Designing a nanobody against a rosid UBN2_3 domain

The target is a UBN2_3 domain-containing protein from rosids, and the sequence used may be a single domain of it. Its site combines a largely nonpolar helical surface, a charged patch at one end, and flanking loops that offer backbone groups for hydrogen bonding. All structures and outcomes here are computed predictions, untested by experiment.

Target sequence: MSSKSVTTIDFNDTLYLHPSDTPGVNLVNEQLIGNENYGVWSRSMLIALRAKNKIGFIDDYCKKPVVGSPFLDQWERYNAIVLSWIMNTVSKELFSGIVYATNAQHVWKDLKERFDKVNGSRIF

Starting nanobody: QVQLVESGGGLVQAGGSLRLSCAASGSISSIFMMGWYRQAPGKQRELVAAINNNGLTVYADSVKGRFTLSRDNAKNTVYLQMNSLKPEDTAVYYCNVLSDRRYWGQGTQVTVSS

Computed backbone of the complex, before any changes:
């Protein structure tokens, strides 16, 4: 969350494109349908994204660079790839609601806010 | 390194039809989603229709039943058949492709006269 995450991103760790970083691949066995499987879906997605070193595109760490930044183009490539992975792991009904999205972090937060409510409020 | 070539726009009377096409060319490894957005004067760009690599298709409510999107994967081409055109469909139509980045076409004008 420092200036390093915006202006001096480590391209070798965060933005490196592996040959397997193909848009639209399916990262999970079960598509997100709602509250009932959000926990399993999010855990599986986090494991896959961590293995691909892409967690920074779904948390607040790897923010979109400002217009004119030398890193903006590479960020947009990874954002597009991660966005396509998320889009391919949700049900048809949910896909219709996120097809407009341009930012993977925003989609991830939106899905969490909609579906990650039940476990924290019910255990007491 | 990817170019989008749009065609099929023009002037048409209300109730008429047009077919837009968009061919993606260049260094294309994998395309997840192809579709069309439109922008009328003074309005924000809006999604018209999109189709993903599995054939899942979505439409804006304003065009459902009138527009049909289809995709030819062998040619990396998407087609928008626009029937029963209305003056409010008048806009610049932009092809959009989501792959290793988001690509935009230059836009093609569709004008529907009343």
């Amino acid at each position: 969350m420092s200036s390093k995450s915006v202006t001096t991103i480590d391209f070798n760790d965060t933005l490196y494109l592996h040959p397997s970083d193909t848009p639209g691949v399916n990262l999970v066995n079960e598509q997100l349908i709602g509250n009932e499987n959000y926990g399993v879906w999010s855990r599986s997605m986090l494991i896959a994204l961590r293995a691909k070193n892409k967690i920074g595109f779904i948390d607040d760490y790897c923010k979109k660079p400002v217009v004119g930044s030398p890193f903006l183009d590479q960020w947009e490539r990874y954002n597009a790839i991660v966005l396509s992975w998320i889009m391919n792991t949700v049900s048809k009904e949910l896909f219709s609601g996120i097809v407009y999205a341009t930012n993977a972090q925003h989609v991830w937060k939106d899905l969490k806010e909609r579906f990650d409510k039940v476990n924290g409020s019910r255990i007491f | 390194q990817v170019q989008l070539v749009e065609s099929g726009g023009g002037l048409v009377q209300a109730g008429g039809s047009l077919r837009l096409s968009c061919a993606a060319s260049g260094s294309i490894s994998s395309i997840f989603m192809m579709g069309w957005y439109r922008q009328a004067p003074g309005k924000q760009r809006e999604l018209v229709a999109a189709i993903n690599n599995n054939g899942l298709t979505v439409y804006a409510d304003s065009v459902k039943g009138r527009f049909t999107l289809s995709r030819d994967n062998a040619k990396n081409t998407v087609y928008l058949q626009m029937n029963s055109l209305k003056p409010e469909d008048t806009a610049v139509y932009y092809c959009n492709v989501l792959s290793d980045r988001r690509y935009w076409g230059q836009g093609t004008q569709v004008t529907v006269s009343s």

Numbering runs sequentially along each chain rather than by an antibody scheme. Residues belong to the nanobody unless marked as the target's. Each design is made from, and compared with, the best so far, called the incumbent.

1. F32I/L98A alters F32 in CDR1, which rests against target G24, S84, M87, N88 and F95, and L98 in CDR3, which touches target A80. The design is far inferior by the score, and no reliable pose emerges. Shrinking two hydrophobic side chains may remove too much support, though their effects cannot be separated.

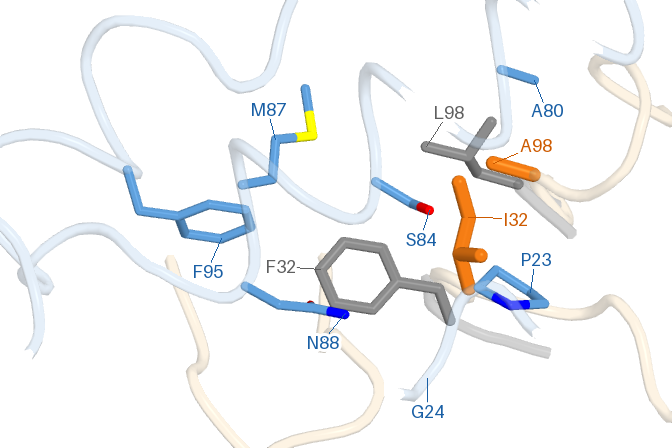
F32I/L98A near target A80, S84, M87 and F95, with old side chains gray, new ones orange and target residues blue. Each close-up shows one of several predicted models, with close polar atoms joined by dashes; the text counts only contacts that most of the models share.

2. F32S changes only that phenylalanine, with its five target neighbours. The modelled interface deteriorates. Serine touches target P23 and hydrogen-bonds to target S84, but no longer reaches target M87 or F95. New hydrogen bonds, here and elsewhere, apparently do not repay the lost packing in this setting.

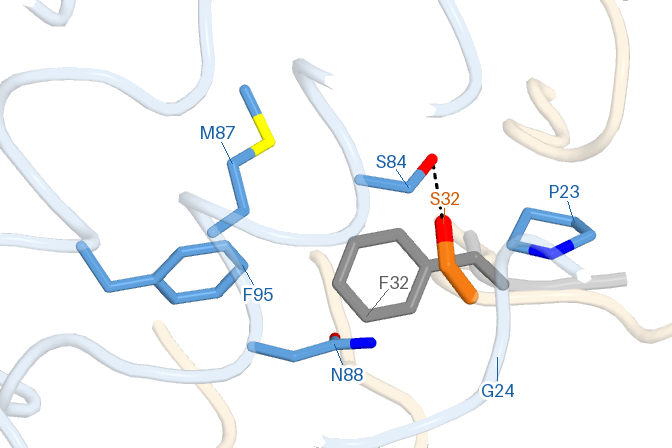
F32S with target P23, S84, M87 and F95.

3. L56N replaces a CDR2 leucine lying against target K92 and F95. The replacement is predicted to strengthen binding, and this design becomes the incumbent. Asparagine keeps both contacts, while N52 now packs against target F95. A polar amide may suit the neighbourhood of a charged lysine better than leucine does.

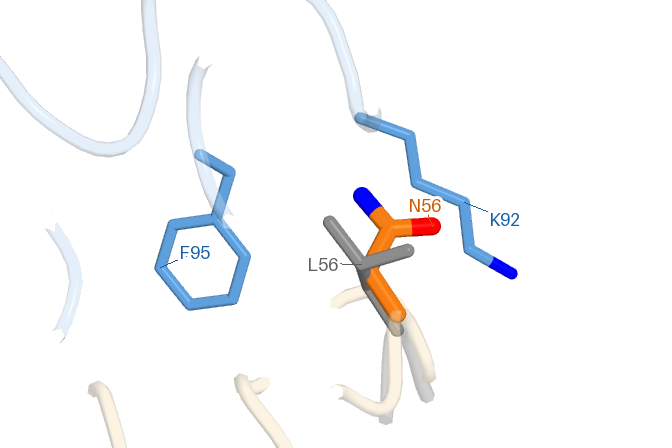
L56N beside target K92 and F95.

4. R101P removes a CDR3 arginine that forms a salt bridge with target D73 and lies along target R77. It is predicted to destabilize the complex severely, leaving no dependable pose. Proline cannot form the salt bridge and also restricts the backbone, and either could be responsible.

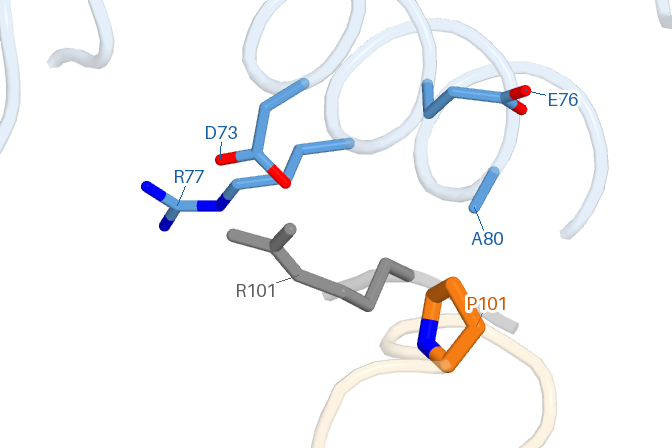
R101P near target D73, E76 and R77.

5. N52F puts an aromatic ring in place of the CDR2 asparagine touching target F95. The modelled interaction gets much weaker, and the nanobody cannot be placed with confidence. Although two phenylalanines can pack well together, there is probably too little room here.

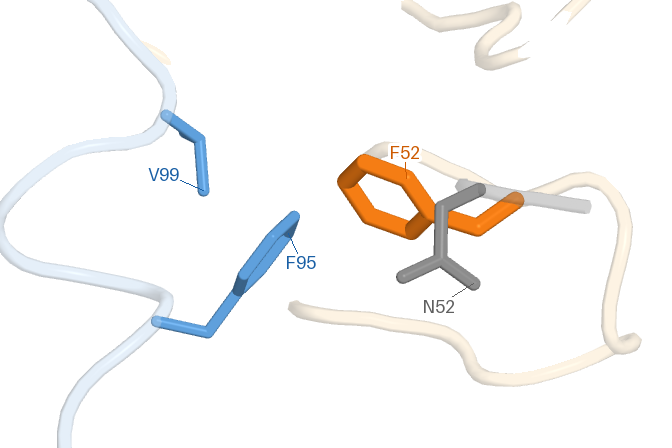
N52F with target F95 and V99.

6. N56L/V58L restores leucine beside target K92 and F95 and enlarges V58, which contacts target F95 and S96. This design is inferior by the score. L58 additionally reaches target K92 and V99, but N52 loses its contact with target F95. Undoing L56N plausibly contributes, so the effect of V58L itself remains uncertain.

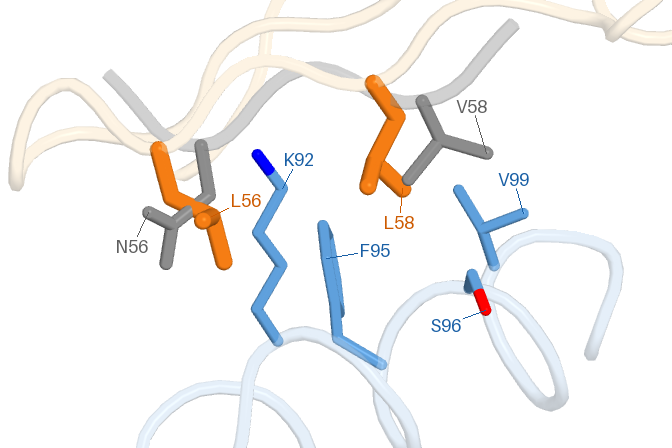
N56L/V58L against target K92, F95, S96 and V99.

7. F32A/T57I/L98Y changes the broadly packed F32, a CDR2 threonine with no steady contact, and L98, which now lies against target A80, L83 and S84. Predicted binding weakens. A32 touches only target P23, and I57 grazes target K92. Y98 hydrogen-bonds to the backbone of target A80 but loses target L83. Reduced nonpolar packing is a possible cause, though no one replacement can be blamed.

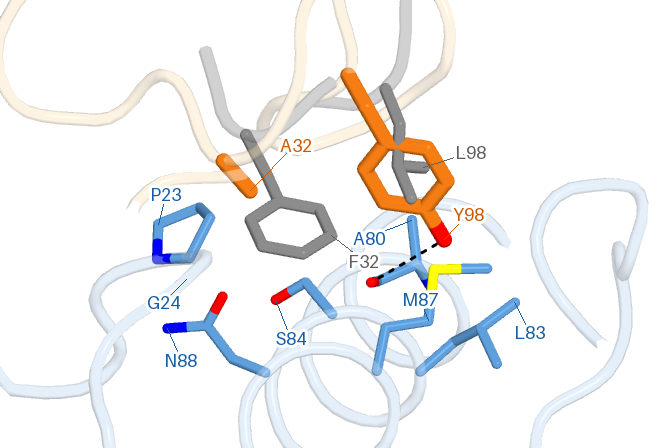
F32A and L98Y near target P23, A80, L83 and S84.

8. S29Y/S99Y/R102S alters S29 in CDR1, which has no steady contact, and two CDR3 residues. S99 lightly touches target P23, A80 and I81, and R102 hydrogen-bonds to the backbone of target A101. The modelled interface deteriorates sharply, with no credible pose. Added bulk, the missing arginine or both could account for this.

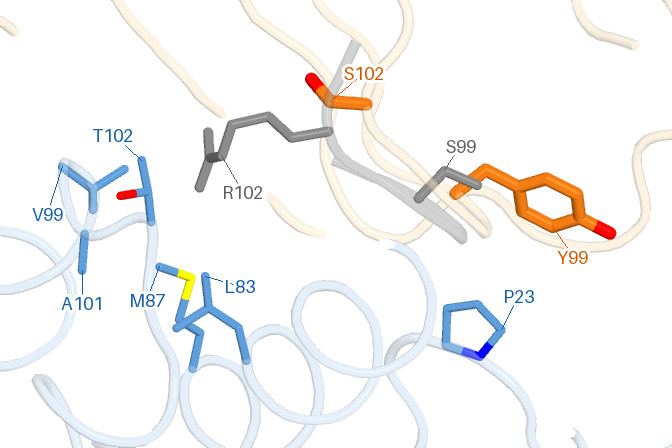
S99Y and R102S with target P23, M87 and A101.

9. N56Q lengthens the amide side chain beside target K92 and F95 by one methylene. The score is essentially unchanged, and the incumbent keeps N56. Glutamine touches only target K92, suggesting that polarity matters more here than contact with the aromatic ring.

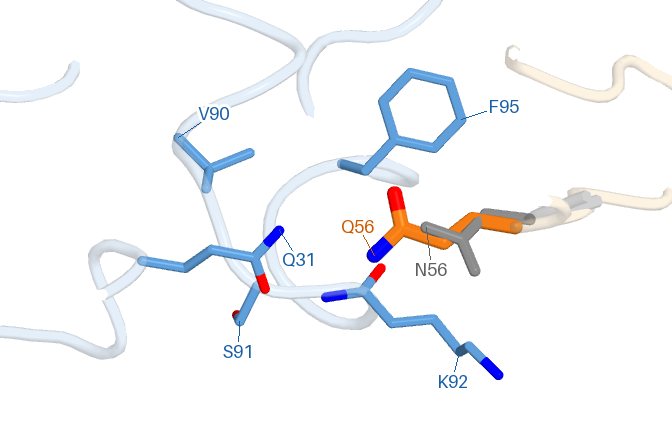
N56Q near target K92 and F95.

10. R102S, this time alone, replaces the arginine bonded to the backbone of target A101. The replacement is predicted to weaken binding greatly. Serine makes no steady contact, and packing is also lost between V58 and target F95 and between L98 and target A80. The long arginine seems to help seat the whole nanobody, and its loss could suffice to explain design 8.

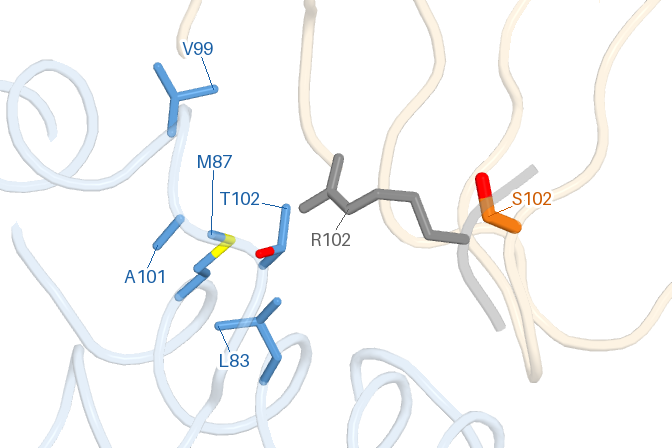
R102S near target V99, A101 and T102.

11. S29R/I51V changes a CDR1 and a CDR2 residue, neither in steady contact with the target. The design is superior by the score, and both replacements carry forward. R29 brushes target P19, S30 gains a hydrogen bond to the backbone of target P23, and V51 makes no steady contact. CDR1 may sit better against this target loop, but the credit cannot be divided.

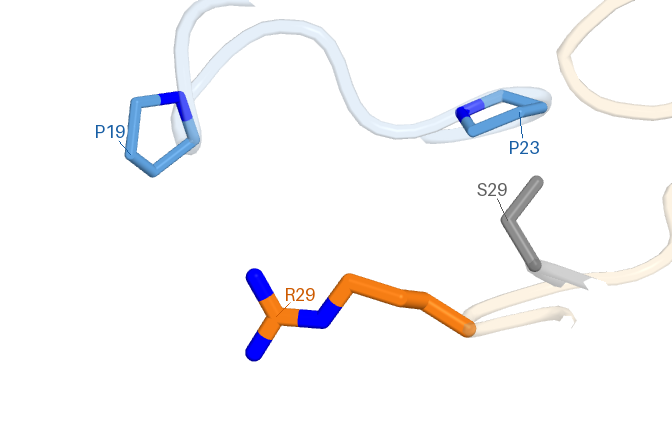
S29R beside target P19 and P23.

12. Y59A/R101H/R102K replaces a CDR2 tyrosine without steady contacts and the two arginines that engage target D73 and A101. The complex is predicted to be far less stable, and no trustworthy pose is found. Histidine is shorter and mostly neutral, while lysine keeps the charge but lacks the branched hydrogen-bonding group. These may be poor substitutes for arginine, although Y59A could also contribute.

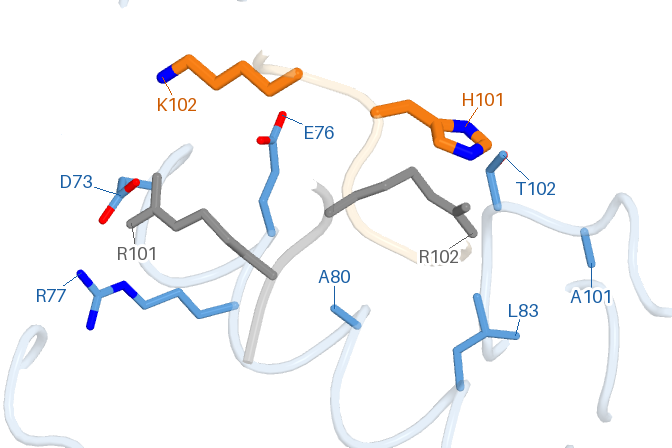
R101H/R102K laid onto the incumbent's pose, near target D73, R77 and A101.

13. S99Y alone enlarges the serine that grazes target P23, A80 and I81. The modelled interaction gets much weaker. Tyrosine packs against target P23, but S30 loses its hydrogen bond to that residue, and M33 in CDR1 loses contact with target M87. With these neighbours, the ring appears to displace CDR1.

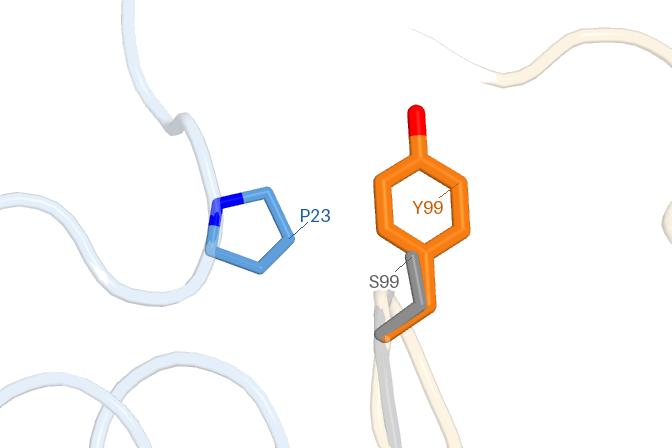
S99Y next to target P23.

14. S99Y/R101G combines the same replacement of the lightly touching serine with removal of the arginine paired with target D73. The design is far inferior by the score. Y99 again meets target P23 while the S30 hydrogen bond disappears, and G101 only skims target A80. Extra backbone flexibility apparently does not rescue the tyrosine, and the salt bridge is gone as well.

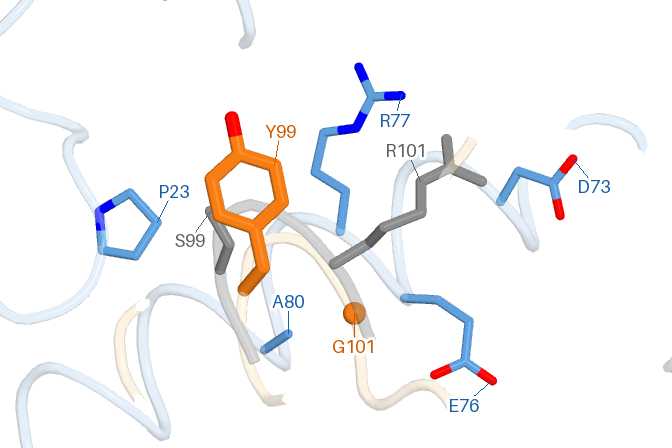
S99Y/R101G with target P23, D73, R77 and A80.

15. S30G/F32G removes the side chain bonded to the backbone of target P23 and the ring spanning target G24, S84, M87, N88 and F95. The modelled interface is about as good as before, and the incumbent stays. The G32 backbone hydrogen-bonds to target N88, N52 bonds to the backbone of target M87, and framework Y37 and L47 gain contacts with target Y100. These gains may offset the lost packing, so the ring is dispensable in some settings.

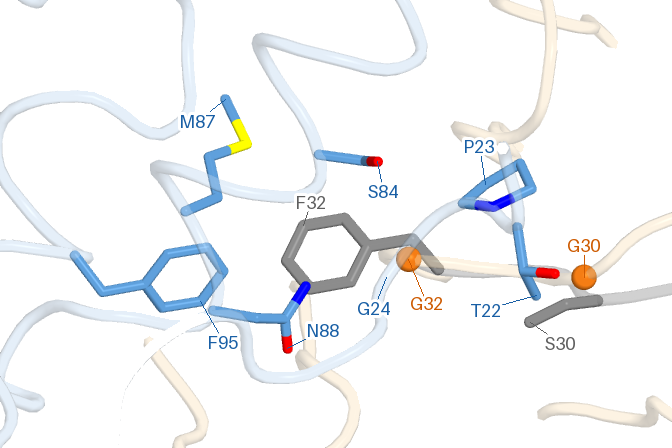
S30G/F32G near target P23, G24, N88 and F95.

16. R29S/S30G/N53S changes R29, which brushes target P19, S30, bonded to target P23, and N53 in CDR2, which lightly touches target G24 and N88. Predicted binding weakens substantially. S29 and G30 only graze the target loop, S53 has no steady contact, and M33 leaves target M87. A looser hold on the loop may contribute, but such light contacts do not readily explain so large a loss.

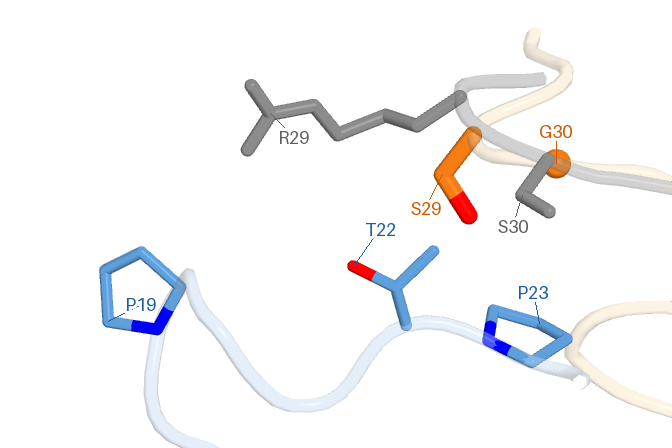
R29S and S30G beside target P19, T22 and P23.

17. F32A/S99I/R101L replaces the broadly packed phenylalanine, the serine near target P23, A80 and I81, and the arginine paired with target D73. The modelled interface deteriorates greatly. A32 touches target S84, I99 makes no firmer contact than serine did, and L101 lies against target E76 and R77. Trading a salt bridge for a nonpolar side chain among charges is a likely cost, though it is not isolated here.

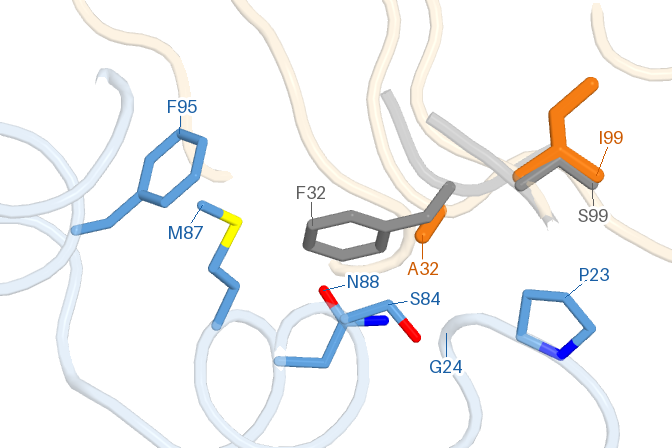
F32A and S99I with target P23, S84, M87 and N88.

18. F32A/M33V/S99Y shrinks F32, with its five contacts, and M33, which rests on target M87, F95 and V99, while enlarging the lightly touching S99. The combination is predicted to stabilize the complex and becomes the incumbent. Y99 packs against target L17 and P23, and its backbone hydrogen-bonds to target S84. The A32 backbone bonds to target N88, V33 retains target M87 and F95, and S30 shifts its hydrogen bonding to target G24. Since S99Y alone is strongly unfavorable, the smaller CDR1 side chains probably let the loops settle around the tyrosine.

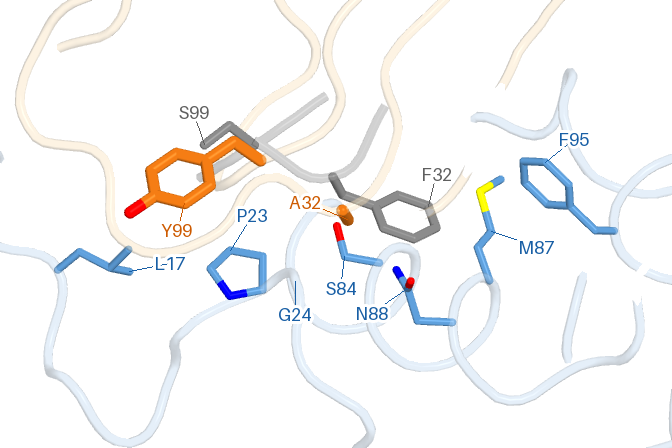
F32A and S99Y with target L17, P23, G24, S84 and N88.

Design 18 is the best overall. It carries S29R/F32A/M33V/I51V/L56N/S99Y, is far superior to the starting nanobody by the score, and has a confidently predicted interface.

Final nanobody: QVQLVESGGGLVQAGGSLRLSCAASGSIRSIAVMGWYRQAPGKQRELVAAVNNNGNTVYADSVKGRFTLSRDNAKNTVYLQMNSLKPEDTAVYYCNVLYDRRYWGQGTQVTVSS

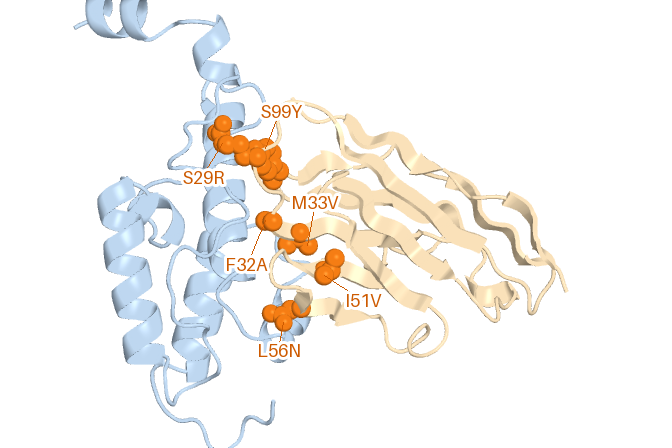
The final complex, with the target pale blue, the nanobody pale orange and side chains that differ from the start as orange spheres.

The predictions favor a binder with arginine at both 101 and 102, the first pairing with target D73 and the second reaching the backbone of target V99 and A101. Every design that replaces either scores far lower. D100, never varied, adds a salt bridge to target R77. Across the nonpolar surface, V33 and V58 cover target F95, L98 lies on target A80 and L83, and framework Y37 and L47 meet target Y100.

Around these contacts, the models favor polar side chains: a compact asparagine at 52 rather than a ring, and an amide at 56, beside target K92, rather than leucine. In the final model, R29 and S30 hydrogen-bond along the target loop from L17 to G24, while N53 and N54 engage target N88. Positions 32, 33 and 99 are best chosen together. Tyrosine at 99 is favored in combination with A32 and V33, whereas adding it alone, or simply cutting F32 down to serine, is predicted to weaken binding.